Reading a nanobody's interface with a DjlA domain protein

The target is a co-chaperone DjlA N-terminal domain-containing protein from Bacteroidota. Its site is mostly helical and mixes acidic side chains with hydrophobic ones.

Target sequence: MKKMNKTEAGFHILTLLSLADGEIHTAETNVILEFLNDHFNDNIDLIKEQAFLRALPHEEYETHFMETVEHFYTVSTEDERHTITRFAMDVVMADESLGKHENTLITKLYDCWDIE

Starting nanobody: EVQLLESGGGLVQPGGSLRLSCAASGFTVSEYMMSWVRQAPGKGPEWVSGINSYRGYTYYADSVKGRFTISRDNSKNTLYLQMNSLRAEDTAVYYCARPGFPPGSGLIGFAYRGQGTLVTVSS

A model of the two together, with the target as the first chain:
């Protein structure tokens, strides 16, 4: 597996958090990309990364999420992690169906990055 | 210390308007997805509206879309809810809320909120 840069890892983390019904939604993808372009400056092949996530089996989401979260920790600063976490909360809380968020994943992110 | 203080509630007739304020201290409101949550008598809390940390994108429950407007003033560290075309079913205690990780739940929730401000819509 090739190493992801910060932007690629951020894209994977945020996209997996946005899967409210197990599908990637185009509108949320656009906001995620907008956020990443504002805060990170790495090169990313969005078509490739999107295709990877669309092909990922649902049973592998948590494992891939945690591997990516752990990887992001090793290549990021504390400020970058807080920036991602604030936006991750925006993504999770935007779901109108309350209580059916991908909150298991965001909980694991908080634990991994030791964020209270 | 995180503190939130809601104000602006009162008695209003149906069709009327109120503007709620939430003065925040101990944190910067623009760094969080701030929300308004309401609790009607005998009912559980209901999420009403949110404004996100990223670009101030706003979100509304279907029951209030087109009638309520959330906003913030970052220079005053204050959140607002403009409520128009009020109805009897809008009667509730209104809280502003900051997200946090509630102990022992495993769910992201509204861990920080104030004492609330009462809105009564009655003829």
């Amino acid at each position: 597996m090739k190493k992801m840069n910060k932007t690629e890892a951020g894209f994977h983390i945020l996209t997996l958090l946005s899967l409210a019904d197990g599908e990637i939604h185009t509108a949320e993808t656009n906001v995620i990309l907008e956020f990443l372009n504002d805060h990170f400056n790495d090169n990313i092949d969005l078509i490739k990364e999107q295709a990877f996530l669309r092909a990922l089996p649902h049973e592998e989401y948590e494992t891939h999420f945690m591997e990516t979260v752990e990887h992001f920790y090793t290549v990021s600063t504390e400020d970058e992690r807080h920036t991602i976490t604030r936006f991750a909360m925006d993504v999770v809380m935007a779901d109108e169906s309350l209580g059916k968020h991908e909150n298991t994943l965001i909980t694991k992110l908080y634990d991994c990055w030791d964020i209270e | 210390e995180v503190q939130l203080l809601e104000s602006g509630g009162g008695l209003v007739q149906p069709g009327g308007s109120l503007r709620l304020s939430c003065a925040a201290s101990g944190f910067t409101v623009s760094e969080y997805m701030m929300s308004w949550v309401r609790q009607a008598p005998g009912k559980g809390p209901e999420w009403v509206s949110g404004i996100n940390s990223y670009r101030g994108y706003t979100y509304y429950a279907d029951s209030v879309k087109g009638r309520f407007t959330i906003s913030r003033d970052n220079s005053k560290n204050t959140l607002y809810l403009q409520m128009n075309s009020l109805r009897a079913e809008d009667t509730a205690v209104y809280y502003c809320a900051r997200p946090g990780f509630p102990p022992g739940s495993g769910l992201i929730g509204f861990a920080y909120r104030g004492q609330g401000t009462l809105v009564t819509v009655s003829s």

All structures and outcomes here are computed predictions, and none has been tested by experiment. Numbering runs sequentially along each chain and follows no antibody scheme. Every mutation is in the binder, and each mutant is compared with the baseline, the best design so far.

Arg55, in CDR2 of the starting design, forms salt bridges with target Glu34 and Asp38. Is Arg55 to His predicted to compromise binding?

Result: Yes, predicted binding is compromised, and the baseline stays. The model cannot place the mutant reliably. Histidine is shorter and mostly uncharged, so it probably cannot serve both carboxylates.

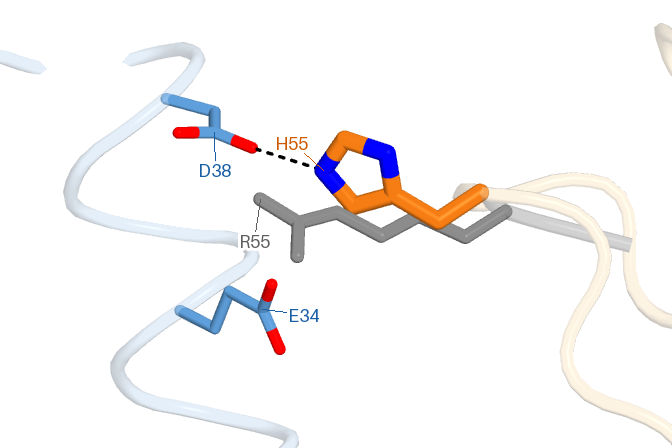
Arg55 to His beside target Glu34 and Asp38, with the old side chain gray, the new one orange and target residues blue. In every panel, a dashed line is a polar contact in that particular model; the text follows the consensus of the predictions, so the two can differ.

Tyr54, also in CDR2, lies against target Val31, Glu34, Phe35, Asp38, His39 and Phe87. It hydrogen-bonds to Asp38 and the backbones of Glu34 and Phe35, while its own backbone bonds to target Asp90. Where does Tyr54 to Val stand against the baseline in predicted binding?

Result: Far behind, with no dependable pose. Valine likely fills too little of this space, and its side chain cannot form hydrogen bonds.

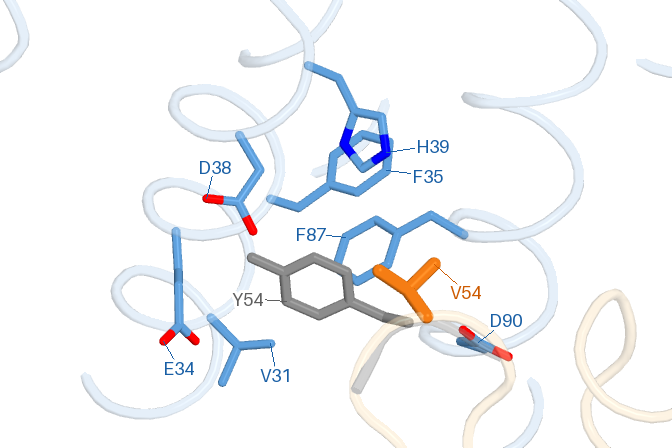
Tyr54 to Val, laid onto the baseline pose, with target Glu34, Phe35, Asp38 and Phe87.

Tyr54 to Arg puts a positive charge where the ring meets target Glu34 and Asp38. In what direction, if any, does predicted binding move?

Result: Sharply downward, and the placement is uncertain. Charge complementarity apparently cannot replace the ring's fit against target Phe35 and Phe87.

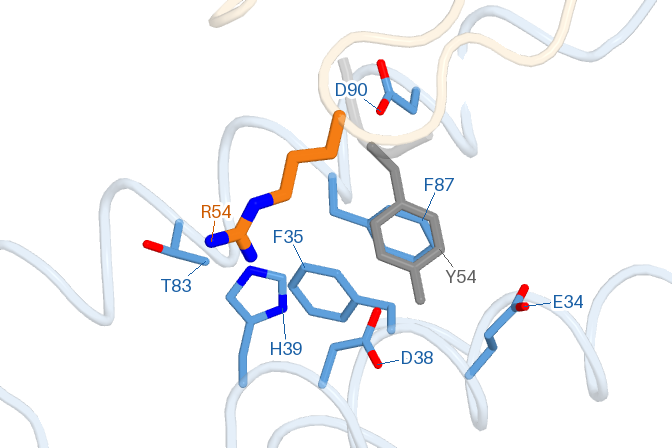
Tyr54 to Arg, laid onto the baseline pose, with target Glu34, Phe35, Asp38 and Phe87.

In CDR2, Asn52 rests against target Asp90, Ser53 hydrogen-bonds to it, Arg55 pairs with target Glu34 and Asp38, and Tyr59 touches target Ala94. Is a mutant combining Asn52 to Tyr, Ser53 to Gly, Arg55 to Thr and Tyr59 to Trp predicted to bind more tightly?

Result: No, modelled binding is weaker, and no clear pose emerges. Losing the serine hydroxyl and the arginine charge could explain this, as could the added bulk, but no single mutation can be blamed.

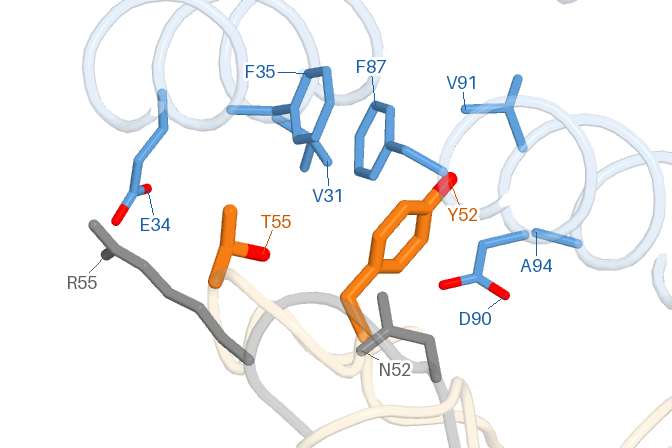
Asn52 to Tyr and Arg55 to Thr, with target Glu34, Asp90 and Ala94.

Leu107, in CDR3, has no steady contact with the target. Can you tell whether Leu107 to Arg compromises predicted binding?

Result: It doesn't; it strengthens predicted binding, and this mutant becomes the baseline. Arg107 only grazes target Gly99. Elsewhere, binder Glu31 and Tyr32 gain contact with target Arg86, while binder Tyr57 loses target Val31 and Glu34. A positive charge may suit this acidic target, but the arginine's direct contact does not explain the gain.

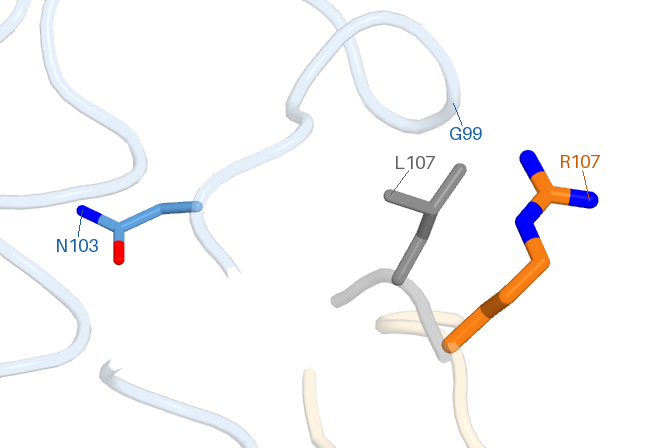
Leu107 to Arg, with target Gly99 and Asn103.

In this baseline, Tyr54 keeps its hydrogen bonds and still lies against target Phe35 and Phe87. Where does Tyr54 to Lys stand in predicted binding?

Result: Far behind the baseline, with no reliable placement. As with arginine, a flexible, positive chain seems a poor substitute for a flat ring bearing a hydroxyl.

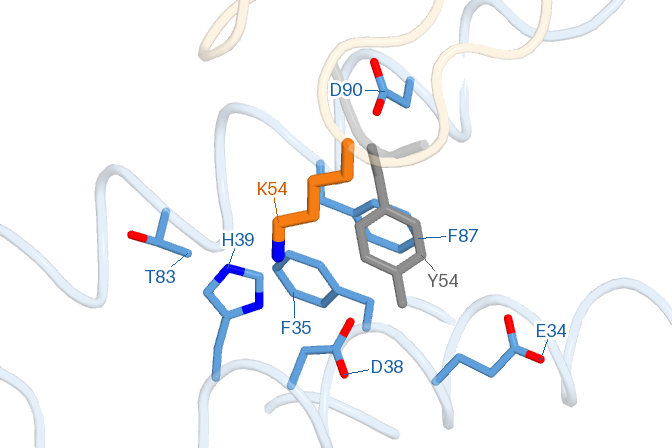
Tyr54 to Lys, laid onto the baseline pose, with target Glu34, Phe35, Asp38 and Phe87.

Tyr54 to Thr offers the same target residues a hydroxyl on a smaller side chain. Which way, if at all, does computed binding move?

Result: Steeply downward, and the pose is unresolved. Threonine probably cannot reach tyrosine's hydrogen-bond partners or reproduce its packing.

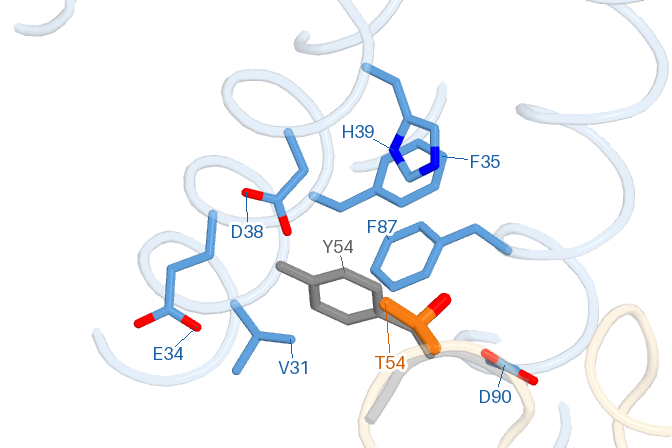
Tyr54 to Thr, laid onto the baseline pose, with target Glu34, Phe35, Asp38 and Phe87.

Binder Asn52, Ser53 and Tyr54 all contact target Asp90, while Pro99 in CDR3 brushes target Met89. Do Asn52 to His, Ser53 to Asn, Tyr54 to Trp and Pro99 to Leu together give tighter predicted binding?

Result: No, it is predicted to be far weaker, without a trustworthy pose. Enlarging neighboring CDR2 residues may crowd a close fit, although this combination cannot show how tryptophan alone would fare.

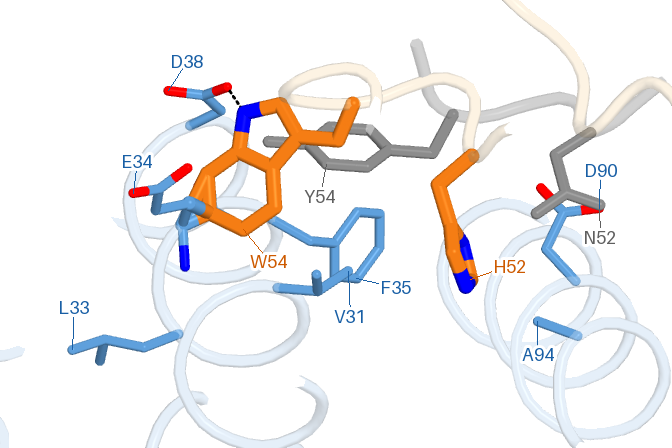
Tyr54 to Trp and Asn52 to His, with target Glu34, Phe35, Asp38 and Asp90.

Binder Asn52 touches target Asp90. In CDR3, Gly100 grazes target Met89, Phe101 lies against target Ile106, Thr107 and Tyr110, and Pro103 has no steady partner. Does combining Asn52 to Ser, Gly100 to Asp, Phe101 to Tyr and Pro103 to Ile compromise modelled binding?

Result: It doesn't; modelled binding strengthens, and all four enter the baseline. Ser52 still touches target Asp90, while Asp100 and Ile103 only brush target Met89 and Thr107, respectively. Tyr101 keeps target Tyr110 and adds a hydrogen bond to target Asp111. Binder Pro102 now meets target Ile106, and binder Tyr57 regains its bond to target Glu34. The tyrosine's new hydroxyl may help, but the credit belongs to the group.

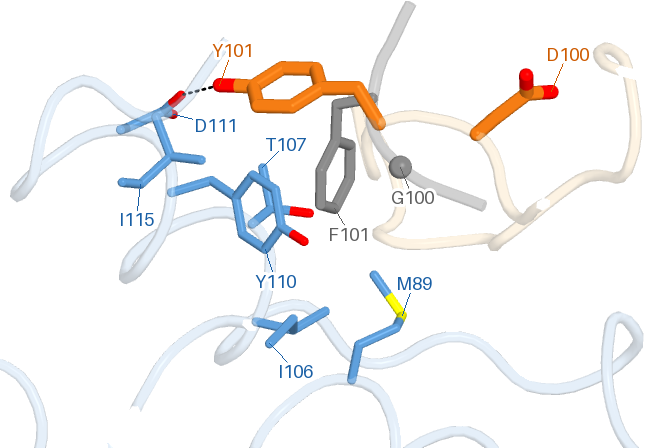
Phe101 to Tyr and Gly100 to Asp, with target Met89, Tyr110 and Asp111.

Met33, in CDR1, rests on target Met93. Where does Met33 to Phe stand relative to the baseline in predicted binding?

Result: Ahead, and it is carried forward. Phe33 contacts target Asp90, Met93 and Ala94. The binder's framework Trp47 gains a hydrogen bond to target Ser97, and its Tyr101 reaches target Glu116. A broad, rigid ring probably covers this helix face better than methionine.

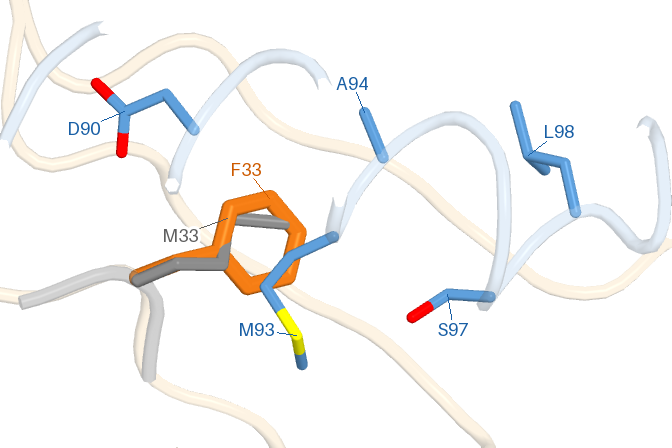
Met33 to Phe, with target Asp90, Met93, Ala94 and Ser97.

Ser105, in CDR3, lightly touches target Glu102 and Thr104. In what direction, if any, does Ser105 to Gly move predicted binding?

Result: It stays about level, and the baseline keeps serine. Gly105 skims target Thr104 and Thr107, and the hydroxyl appears to contribute little here.

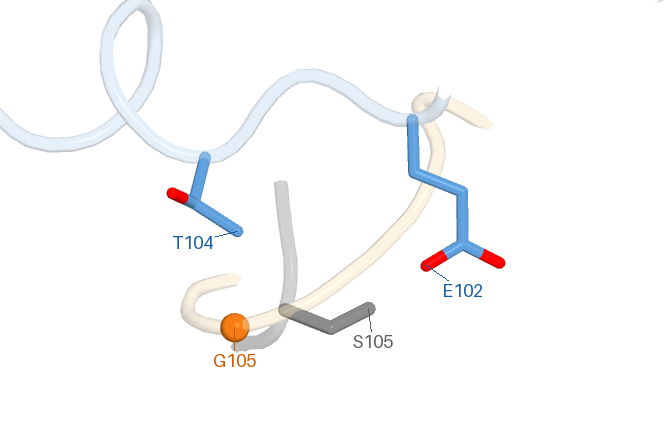
Ser105 to Gly, with target Glu102 and Thr104.

Ile108, in CDR3, sits among target Met89, Val92, Met93 and Ile106, and its backbone bonds to target Glu96. Is Ile108 to Met expected to tighten binding?

Result: No, predicted binding is essentially unchanged, so isoleucine stays. Met108 only brushes target Met93, and binder Pro102 loses target Ile106 and Thr107, while binder Tyr101 trades target Glu116 for Met89. The contacts do not explain why these losses cost so little.

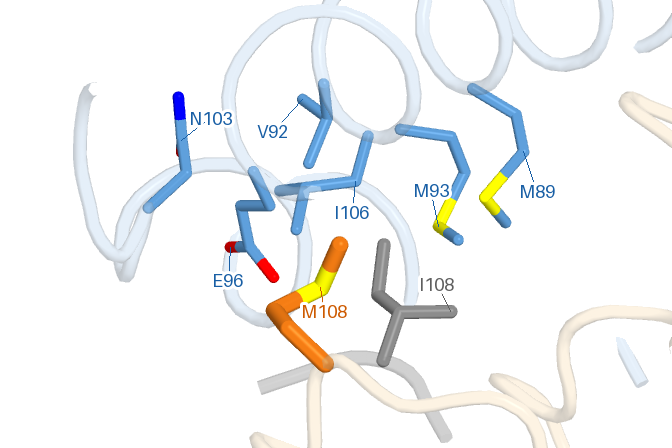
Ile108 to Met, with target Met89, Val92, Met93, Glu96 and Ile106.

Asp100 makes only glancing contact with target Met89. Does Asp100 to Gly, which restores the starting residue, compromise predicted binding?

Result: It doesn't; predicted binding improves, giving a new baseline. Gly100 likewise just grazes Met89, but binder Gly104 gains a backbone hydrogen bond to target Thr107, and binder Ser105 settles against target Thr104. Binder Arg107 gains contact with target Glu96 and loses a salt bridge to target Glu102. Glycine may free the loop or remove an unwelcome negative charge. The earlier four-mutation gain therefore probably came from among the other three.

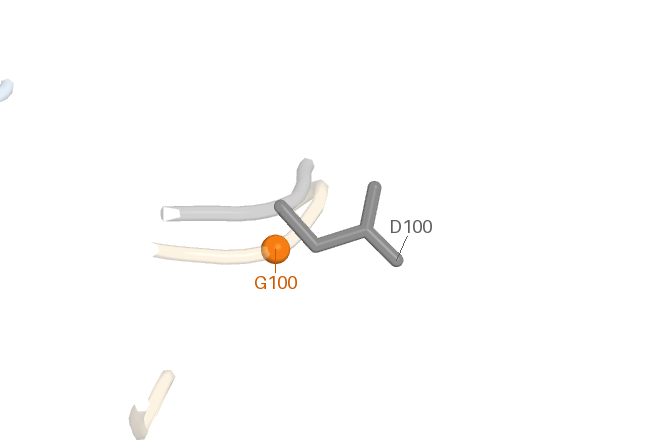
Asp100 to Gly, with no target residue close enough to be drawn.

Tyr57, in CDR2, leans on target Val31 and hydrogen-bonds to target Glu34. Where does Tyr57 to Pro stand in computed binding?

Result: Far behind the baseline. Pro57 has no steady partner, binder Phe33 loses target Ala94, and binder Trp47 loses target Ser97, despite some gains elsewhere. The Leu107 to Arg mutant improved while losing Tyr57's contacts, so proline's constraint on the backbone may matter more than the missing ring.

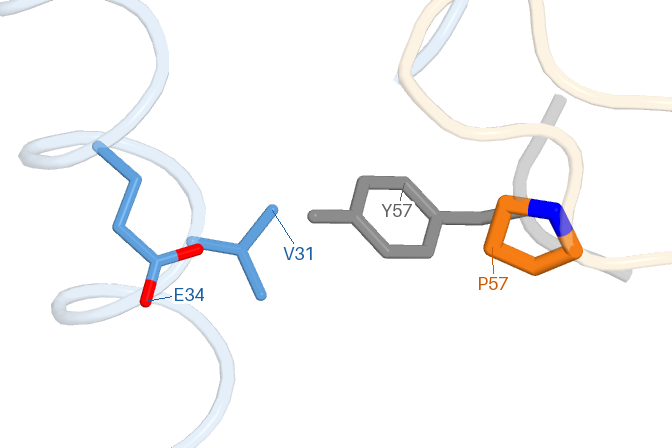
Tyr57 to Pro, with target Val31 and Glu34.

Binder Ser52 touches target Asp90, Arg55 pairs with target Glu34 and Asp38, Tyr101 meets target Tyr110 and Glu116, and Ser105 meets target Thr104. Is a mutant with Ser52 to Thr, Arg55 to Thr, Tyr101 to Phe and Ser105 to Asn predicted to bind more tightly?

Result: No, predicted binding is weaker. Thr52 and Phe101 keep the old partners, with Phe101 adding target Ile115, while Asn105 only grazes target Thr104. Thr55 makes no steady contact, and binder Tyr54 loses its hold on target Glu34. The missing salt bridges are a likely cause, consistent with Arg55 to His, though this mutant does not isolate them.

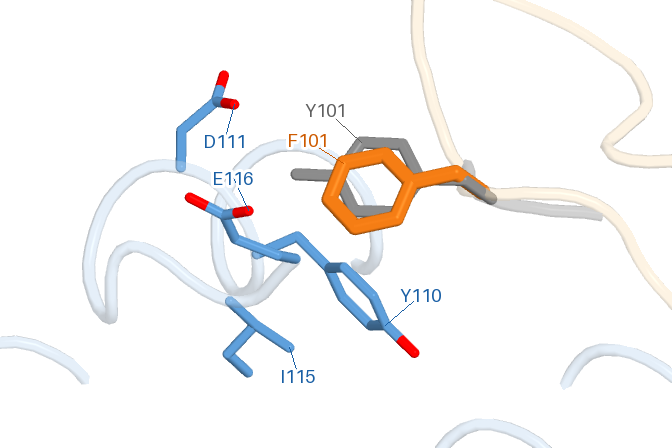
Tyr101 to Phe, with target Tyr110, Asp111, Ile115 and Glu116.

Binder Ser53, Tyr54 and Arg55 together engage target Asp90, Glu34 and Asp38, while Ile108 lies against target Met89, Val92 and Met93. Which way, if any, do Ser53 to Asp, Tyr54 to Arg, Arg55 to Pro and Ile108 to Thr move predicted binding?

Result: Far downward, with no credible pose. Tyr54 to Arg alone was very costly in an earlier baseline and may suffice here. Placing an aspartate beside target Asp90 and removing Arg55 could add to the damage.

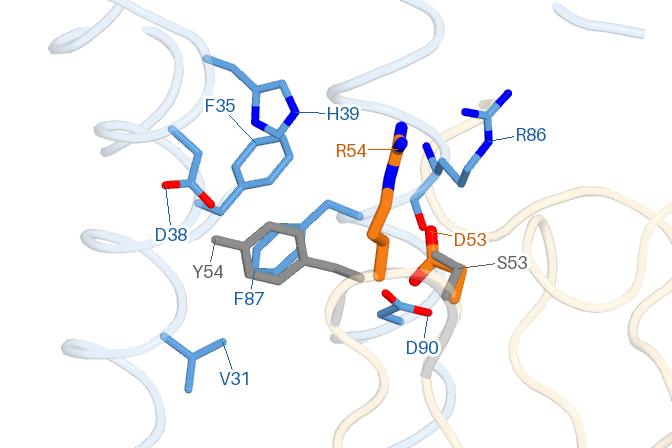
Tyr54 to Arg and Ser53 to Asp, laid onto the baseline pose, with target Phe35, Asp38, Arg86 and Asp90.

Pro102, in CDR3, nestles against target Met89, Ile106, Thr107 and Tyr110. Can you tell whether Pro102 to Arg compromises modelled binding?

Result: Yes, modelled binding is compromised, and proline stays. The pose shifts, and Arg102 finds no steady partner. Binder Tyr101 gains target Thr107 and Asp111, but binder Trp47 and Gly104 lose their hydrogen bonds to target Ser97 and Thr107. A compact, rigid proline probably suits this largely hydrophobic patch better than a long, charged chain.

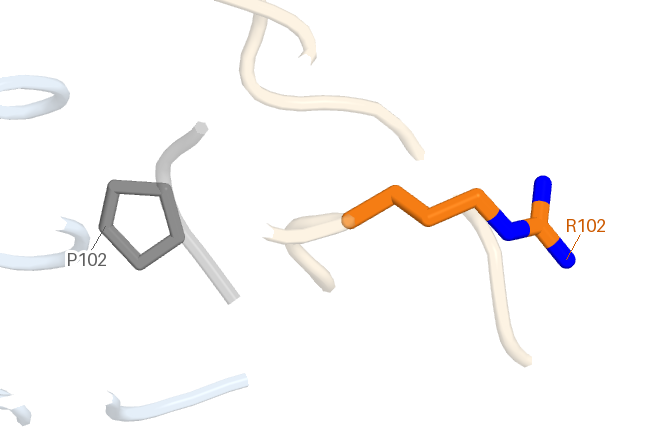
Pro102 to Arg, with the old binder laid onto the new pose and no target residue close enough to be drawn.

The best design overall is the baseline reached with Asp100 to Gly. It differs from the start by Met33 to Phe, Asn52 to Ser, Phe101 to Tyr, Pro103 to Ile and Leu107 to Arg. Its predicted binding is far better than the start's, and its interface is modelled with confidence.

Final sequence: EVQLLESGGGLVQPGGSLRLSCAASGFTVSEYFMSWVRQAPGKGPEWVSGISSYRGYTYYADSVKGRFTISRDNSKNTLYLQMNSLRAEDTAVYYCARPGYPIGSGRIGFAYRGQGTLVTVSS

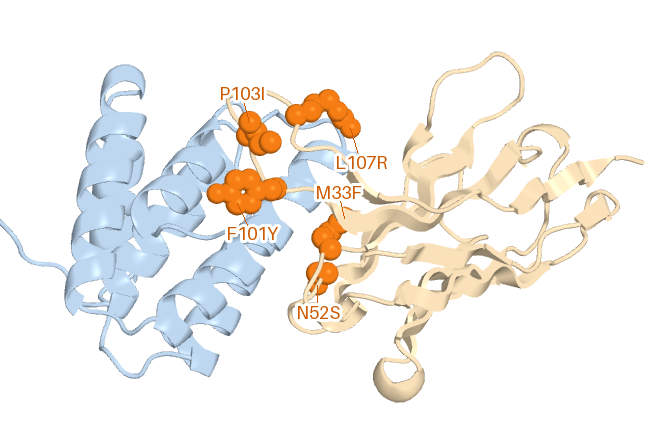
The whole final complex, with the target pale blue, the binder pale orange and side chains that differ from the start as orange spheres.

Against this target, the predictions favor a binder anchored by CDR2. Position 54 wants tyrosine, which combines aromatic packing on target Phe35 and Phe87 with hydrogen bonds around target Asp38. Position 55 wants a long, positive side chain for target Glu34 and Asp38. Serines at binder positions 52 and 53 fit against target Asp90, though neither is tested alone, and binder Tyr57 adds contact with target Val31 and Glu34.

The predictions also favor hydrophobic cover around target Met89 and Met93: phenylalanine at binder position 33, proline at 102, and either isoleucine or methionine at 108. Elsewhere in CDR3, they prefer arginine to leucine at 107 and glycine to aspartate at 100, while 105 accepts serine or glycine. They argue against small or positively charged replacements for Tyr54, removing the charge at 55, proline at 57 and arginine at 102.